A nanobody against a Knr4/Smi1-like domain protein from Bacillales

The nanobody covers a patch of this Knr4/Smi1-like protein where a proline-rich loop runs between two helices. The prolines offer a nonpolar center. Glutamates line the helix on one side, a lysine and an arginine follow the loop, and a glutamine and another lysine lie at the far edge.

Target sequence: MTSYIDAIENSEIETYKTVEEAAVEAAEQQLDMPLPPKYRNIVKAFGVLEIGSDEIFGLGVEGYLNVCETTLQERKLTEGKLDNYIVIQNLGIGILIVIDAQDEVYEYQSGKLKALQMKTDEYILQLA

Starting nanobody: EVQLVESGGGLVQAGGSLRLSCVASGITISESYLAWYRQPPGNERDWVATIQLDHTFYADSVKGRFTVSRDNAKNTLYLQMNSLEPEDTATYYCWDGDNDIWGQGTLVTVSS

Backbone model:
Amino acid sequence: MTSYIDAIENSEIETYKTVEEAAVEAAEQQLDMPLPPKYRNIVKAFGVLEIGSDEIFGLGVEGYLNVCETTLQERKLTEGKLDNYIVIQNLGIGILIVIDAQDEVYEYQSGKLKALQMKTDEYILQLA
Amino acid sequence: EVQLVESGGGLVQAGGSLRLSCVASGITISESYLAWYRQPPGNERDWVATIQLDHTFYADSVKGRFTVSRDNAKNTLYLQMNSLEPEDTATYYCWDGDNDIWGQGTLVTVSS
Repeated sequence: MTSYIDAIENSEIETYKTVEEAAVEAAEQQLDMPLPPKYRNIVKAFGVLEIGSDEIFGLGVEGYLNVCETTLQERKLTEGKLDNYIVIQNLGIGILIVIDAQDEVYEYQSGKLKALQMKTDEYILQLA
Repeated sequence: EVQLVESGGGLVQAGGSLRLSCVASGITISESYLAWYRQPPGNERDWVATIQLDHTFYADSVKGRFTVSRDNAKNTLYLQMNSLEPEDTATYYCWDGDNDIWGQGTLVTVSS
């Protein structure tokens, strides 16, 4: 039982659809990295998330909202600096929100990572 | 209560091998999101390997040399480390990602 799943369901956060385990596994194989535990559960339960103008990338969609496609593209654009990170949001002002395998959240800007001192669930819920 | 206890660290010469063990209690490792991390002296903790269900993932620096596995009957996670290099010197930690619980660590020293 995960309390942050219930919190998202009871919030103003807009959700999409559940994602099958096989689809998550396929994305992890392409990324050559496991999705961190909290983010993984959130993606399986909700696909992608919208909070006002904020969009949290996930699975069950194609294009820029697809976390696997976007993370692979950003890894190429940053010449591998994000190889151990998952890109979950683009703030549109030159800042990416990325997470590591432990659900720790960072801002990535201009080749530098700034830790936000929160986990994926906390980051998502504070947007609501 | 979830507890993770690492063992098997020690001094080994470059090119050698070690197998680390992480004995778990309070969880069933066959269903758990489990990982190995390492912290070199004076440095940050680095991801080494993850096992979830039947899938394993490895950091680039250890691919081909390290193998993560588990023995469900003993509720134990293993890290087989082959072709050890001095750069592998670190305290190795077992991590339960589902509960965010760490073991106390086991020191591996690789001499040249």

Residues are numbered sequentially along each chain, without an antibody numbering scheme. Initially, binder Y33, W47, T50, F57 and W95 gather around target P34 and P37. All structures and effects described here come from computational prediction, and real binding may differ. Each candidate is made from, and compared with, the best design so far, called the reference.

1. G97W replaces a CDR3 glycine that only grazes target P37. The result is a large predicted loss. No reliable binding pose emerges, possibly because there is too little room beside the proline for an indole, or because the loop needs glycine's flexibility.

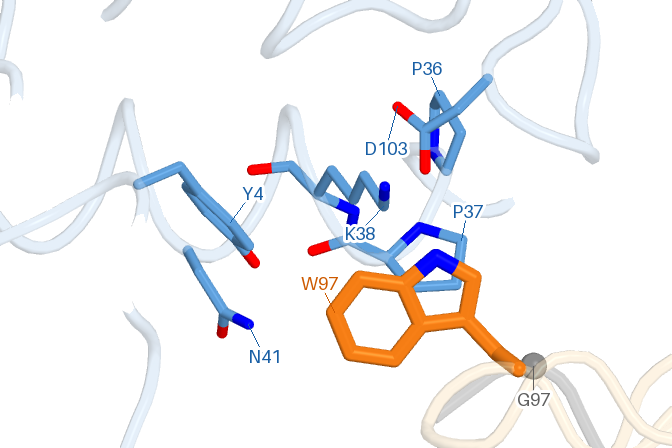
G97W, laid onto the reference pose, with the old residue in gray, the new one in orange, and target residues including P36, P37 and K38 in blue. Here and below, any dashes link polar atoms that lie close in one sampled model; the text follows the consensus of the predictions, so the two can differ.

2. H55N changes a CDR2 histidine hydrogen-bonded to target E25, and D100Q changes a CDR3 aspartate salt-bridged to target K119. Predicted affinity increases, and this candidate becomes the reference. The asparagine keeps the bond to E25, while the glutamine hydrogen-bonds to K119 and rests against target K38. Its longer reach may help, but neither edit can be credited alone.

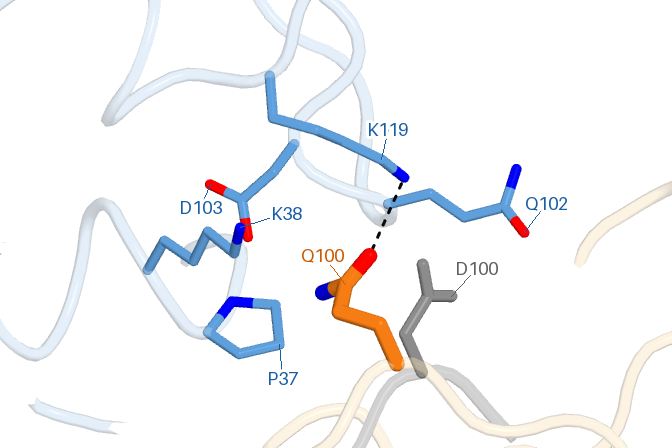
D100Q with target K38, Q102 and K119.

3. N55Y replaces the asparagine bonded to target E25, while D98W replaces a CDR3 aspartate with no lasting contact. The predicted effect is about neutral, and neither edit is kept. The tyrosine still bonds to E25 and also reaches target Q29, and the tryptophan lies on target P37. The added contact may merely offset the cost of fitting two bulky rings.

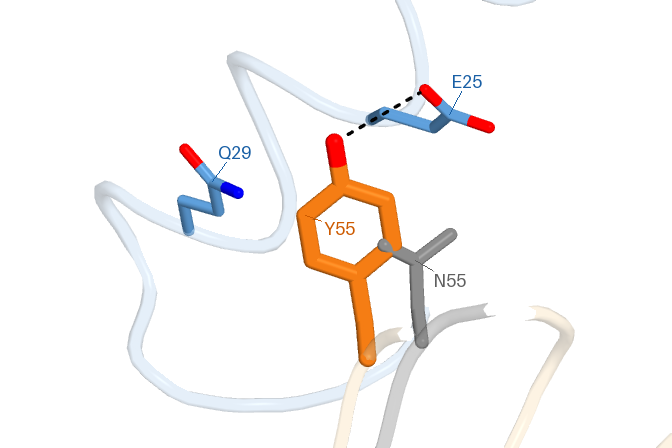
N55Y beside target E25 and Q29.

4. T50V alters a CDR2 threonine resting on target P34, and D98M replaces the unengaged aspartate. The pair is computed to be strongly unfavorable. Valine still meets P34, and methionine brushes target P37 and N41, so the contacts do not explain the loss or assign it to either edit.

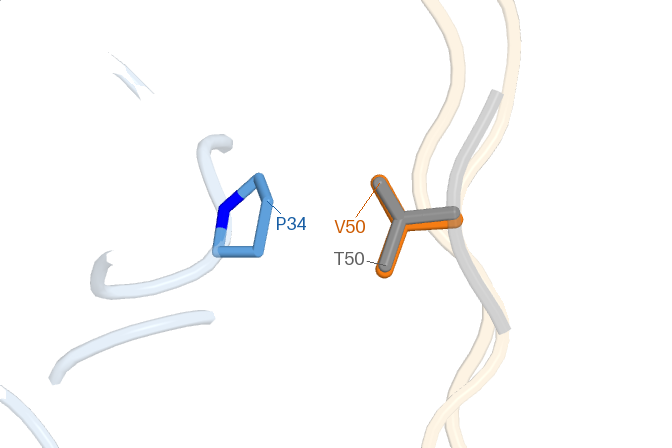
T50V next to target P34.

5. F57H changes a CDR2 phenylalanine that lies across target E28, M33 and P34. Predicted affinity decreases. Histidine touches the same residues, but its smaller, more polar ring probably suits the methionine and proline less well.

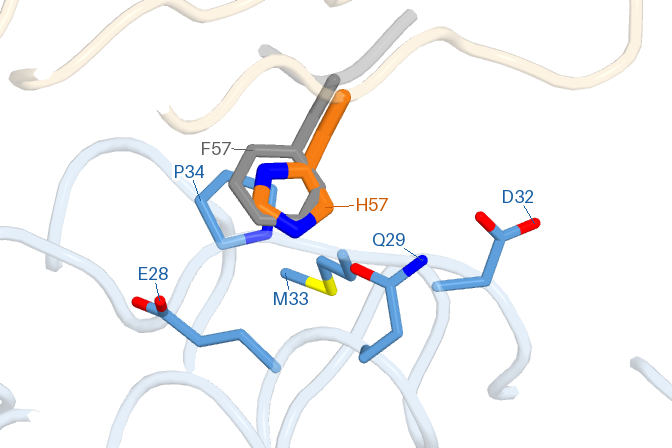
F57H with target E28, M33 and P34.

6. Q52V shortens a CDR2 glutamine that leans on target R40 and hydrogen-bonds to it. This brings a predicted gain, and the edit is carried forward. Valine hardly reaches R40, but binder Y33 now lies against that arginine. The smaller side chain may let the two settle together, repaying the lost hydrogen bond.

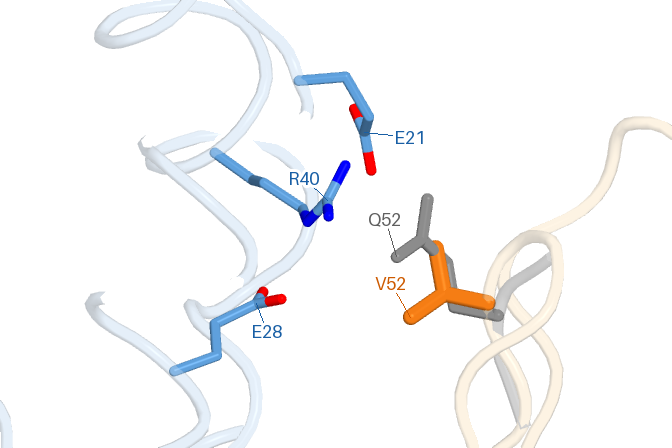
Q52V near target E21, E28 and R40.

7. N55D changes the asparagine bonded to target E25, and D98L changes the aspartate that now skims target P37 and N41. The predicted effect is strongly negative, and the nanobody cannot be placed with confidence. Repulsion between the new carboxylate and E25 is plausible, although the leucine may also contribute.

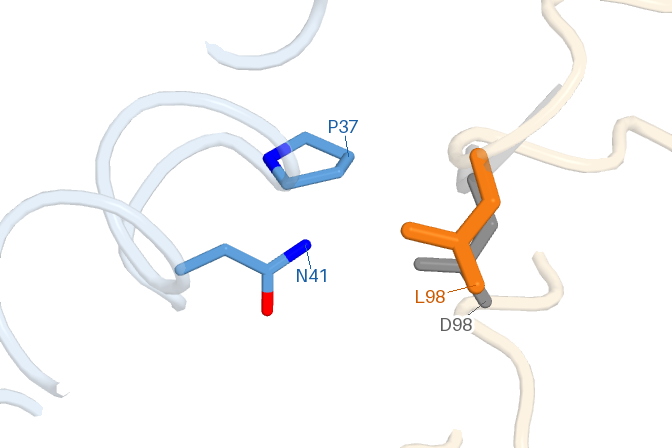
D98L, overlaid on the reference pose, near target P37 and N41.

8. Y33R replaces the CDR1 tyrosine that touches target P34, P37 and R40 and hydrogen-bonds to the backbone of target L35. With it, L53N replaces a CDR2 leucine resting on target E21. Predicted affinity falls sharply, and the pose becomes uncertain. Arginine would bring positive charge near R40 and remove a ring from the prolines, though the effects of the two edits cannot be separated.

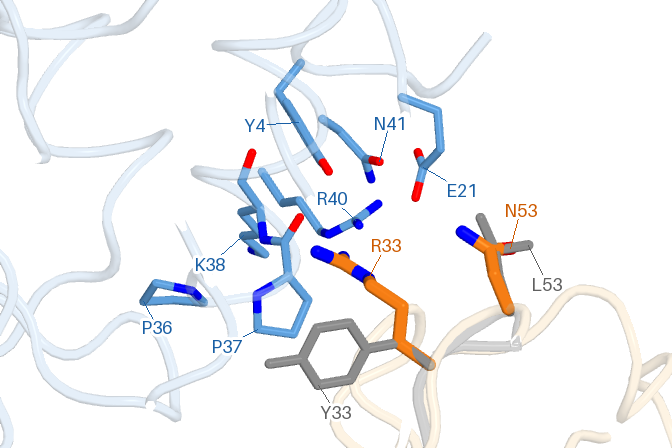
Y33R and L53N, placed in the reference pose, with target E21, P37 and R40.

9. F57H returns, now in a binder carrying V52, where the phenylalanine still covers target E28, M33 and P34. The predicted loss is large. This time no dependable pose is found, which again suggests that a polar ring fits poorly here and that the penalty depends on the rest of the binder.

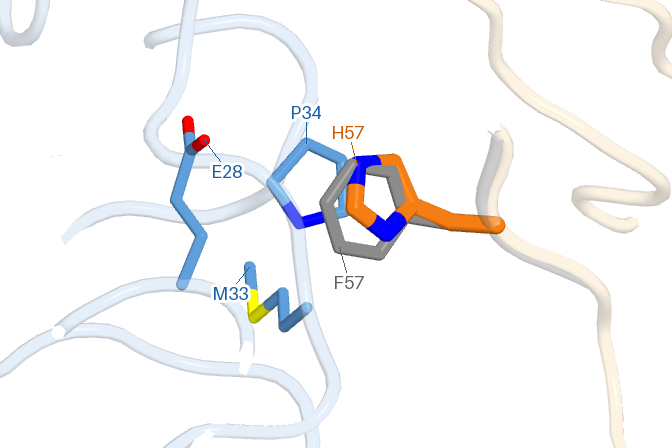
F57H, overlaid on the reference pose, beside target E28, M33 and P34.

10. Y33L changes only the tyrosine that spans target P34, P37 and R40 and bonds to the target's L35 backbone. It is computed to be highly unfavorable, with no well-defined complex. Leucine has neither a flat ring nor a hydroxyl, so nonpolar character alone seems insufficient.

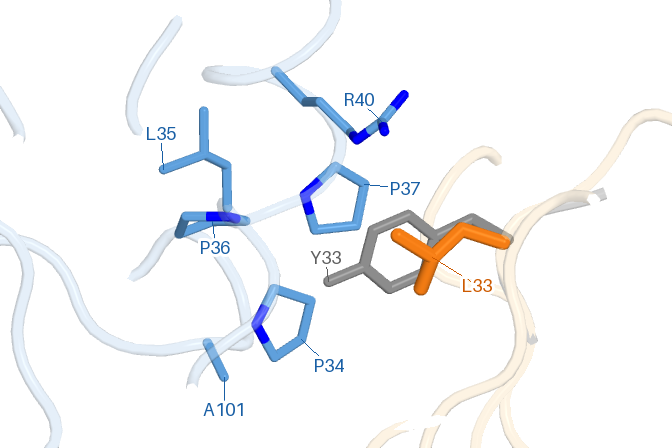
Y33L, laid onto the reference pose, with target P34, L35, P37 and R40.

11. F57L puts a branched aliphatic side chain in place of the ring on target E28, M33 and P34. Predicted affinity drops steeply. The binding arrangement is left in doubt, perhaps because leucine cannot span the patch as a broad phenyl face does.

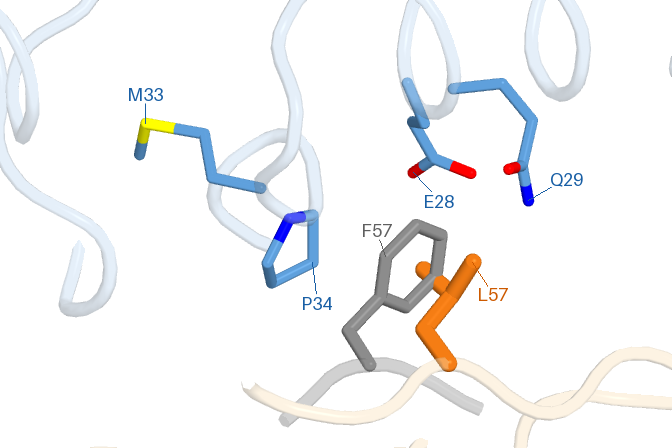
F57L with target E28, Q29, M33 and P34.

12. Q100V replaces the glutamine that lies along target K38 and bonds to target K119. The predicted effect is negative. Valine holds no consistent contact with the target, presumably being too short to reach the lysines and lacking a hydrogen-bonding group.

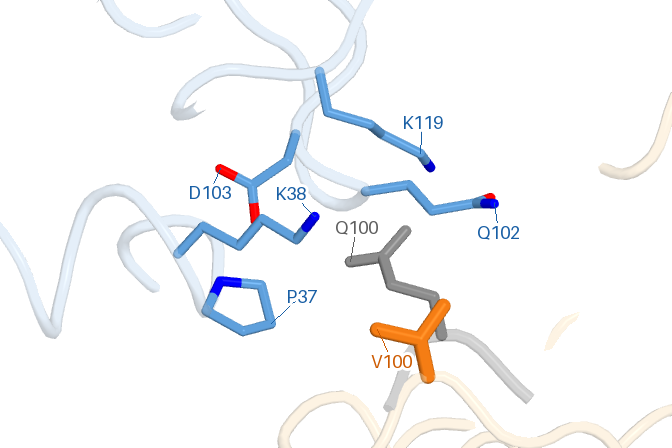
Q100V near target K38, D103 and K119.

13. L53S exchanges the leucine on target E21 for a small polar residue. The edit is computed to be favorable and joins the reference. Serine hydrogen-bonds to both target E21 and E25, and a hydroxyl probably complements this acidic helix better than a hydrocarbon does.

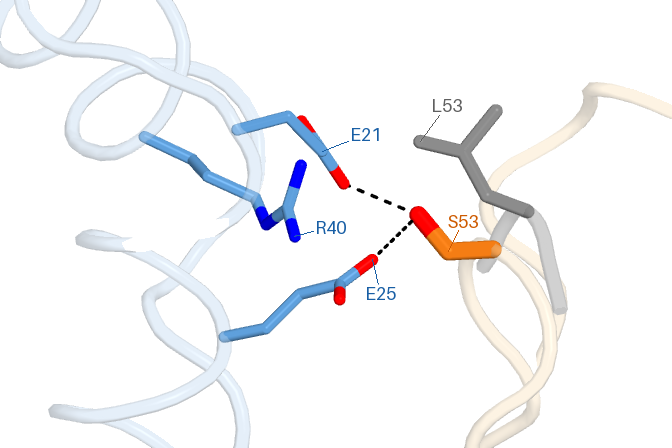
L53S with target E21, E25 and R40.

14. W95I replaces the CDR3 tryptophan seated against target P37 and Q102. A predicted loss follows. Isoleucine makes no lasting contact, and other contacts shift: binder Y33 leaves target P34, binder W102 leaves target Q102, and binder Q100 loses its bond to target K119. Binder Y37 and W47 now meet target A101, and binder N55 bonds to target Q29, apparently without compensating. The indole may hold the whole interface in register.

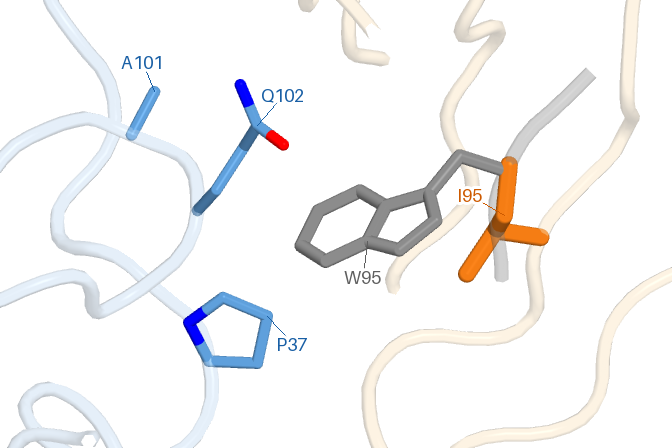
W95I beside target P37, A101 and Q102.

15. Y33F removes the hydroxyl from the tyrosine bonded to the target's L35 backbone, and G97L enlarges the glycine skirting target P37. Predicted affinity decreases greatly, and no trustworthy pose remains. A lost hydrogen bond, crowding near the proline, or both could be responsible.

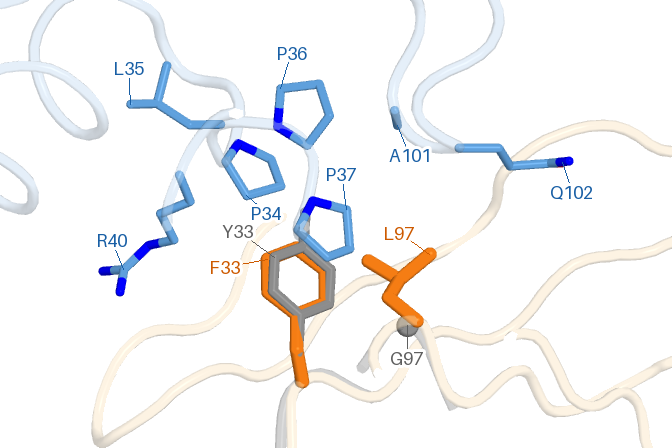
Y33F and G97L, placed in the reference pose, with target P34, L35, P37 and Q102.

16. Y33F is now paired with F57Y, taking a hydroxyl from the ring at target L35 and adding one to the ring over target E28, M33 and P34. The combination gives a large predicted loss, without a settled pose. Both candidates carrying Y33F fare badly, which points to the backbone hydrogen bond, but neither isolates that edit.

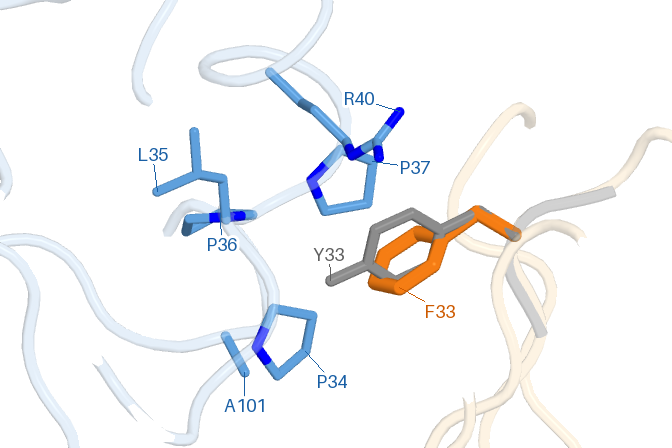
Y33F, overlaid on the reference pose, near target P34, L35 and P37.

17. Y33L is repeated in the binder carrying S53, whose tyrosine touches target P34, L35, P37 and R40. The predicted effect is again strongly negative. The complex has no reliable geometry, suggesting that the serine's hydrogen bonds at the edge cannot replace the central tyrosine.

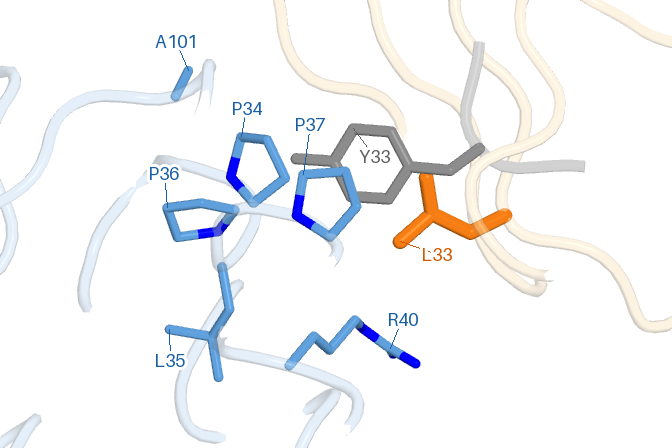
Y33L with target P34, L35, P37 and R40.

The best design overall is candidate 13, which carries Q52V, L53S, H55N and D100Q. It shows a large predicted gain over the start, and its interface is modelled with confidence.

Final nanobody: EVQLVESGGGLVQAGGSLRLSCVASGITISESYLAWYRQPPGNERDWVATIVSDNTFYADSVKGRFTVSRDNAKNTLYLQMNSLEPEDTATYYCWDGDNQIWGQGTLVTVSS

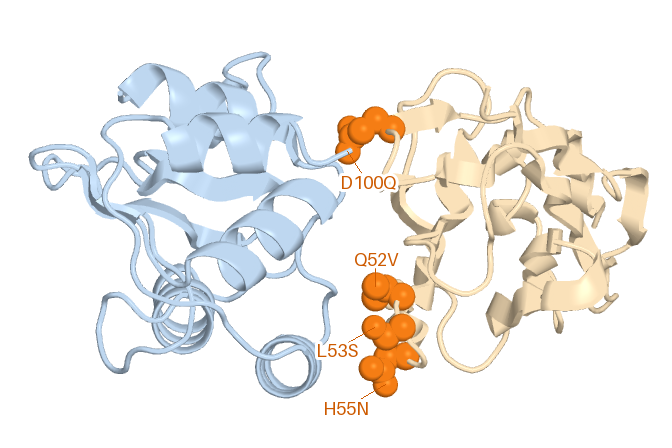
The final complex, with the target in pale blue, the binder in pale orange, and the side chains that differ from the start as orange spheres.

For this target, the predictions favor aromatic side chains around the prolines. Binder position 33 calls for tyrosine, with a ring to cover target P34 and P37 and a hydroxyl to reach the L35 backbone. Phenylalanine is preferred at binder position 57, over target M33 and P34, and tryptophan at 95, against target P37 and Q102. Framework contacts persist but are untested: binder W47 on target P34, binder Y37 and W102 on target Q102, and binder K63 paired with target D32.

Around this center, the predictions favor uncharged side chains of suitable length on the binder: serine at 53 for the target's glutamates, a compact valine at 52 beside target R40, and glutamine at 100 for the target's lysines, the last introduced together with asparagine at 55. They argue against aliphatic replacements for binder Y33, F57 or W95, histidine at 57, and bulk at 97. The pairs T50V with D98M and N55D with D98L are also predicted to be harmful, though the responsible edit in each is unresolved.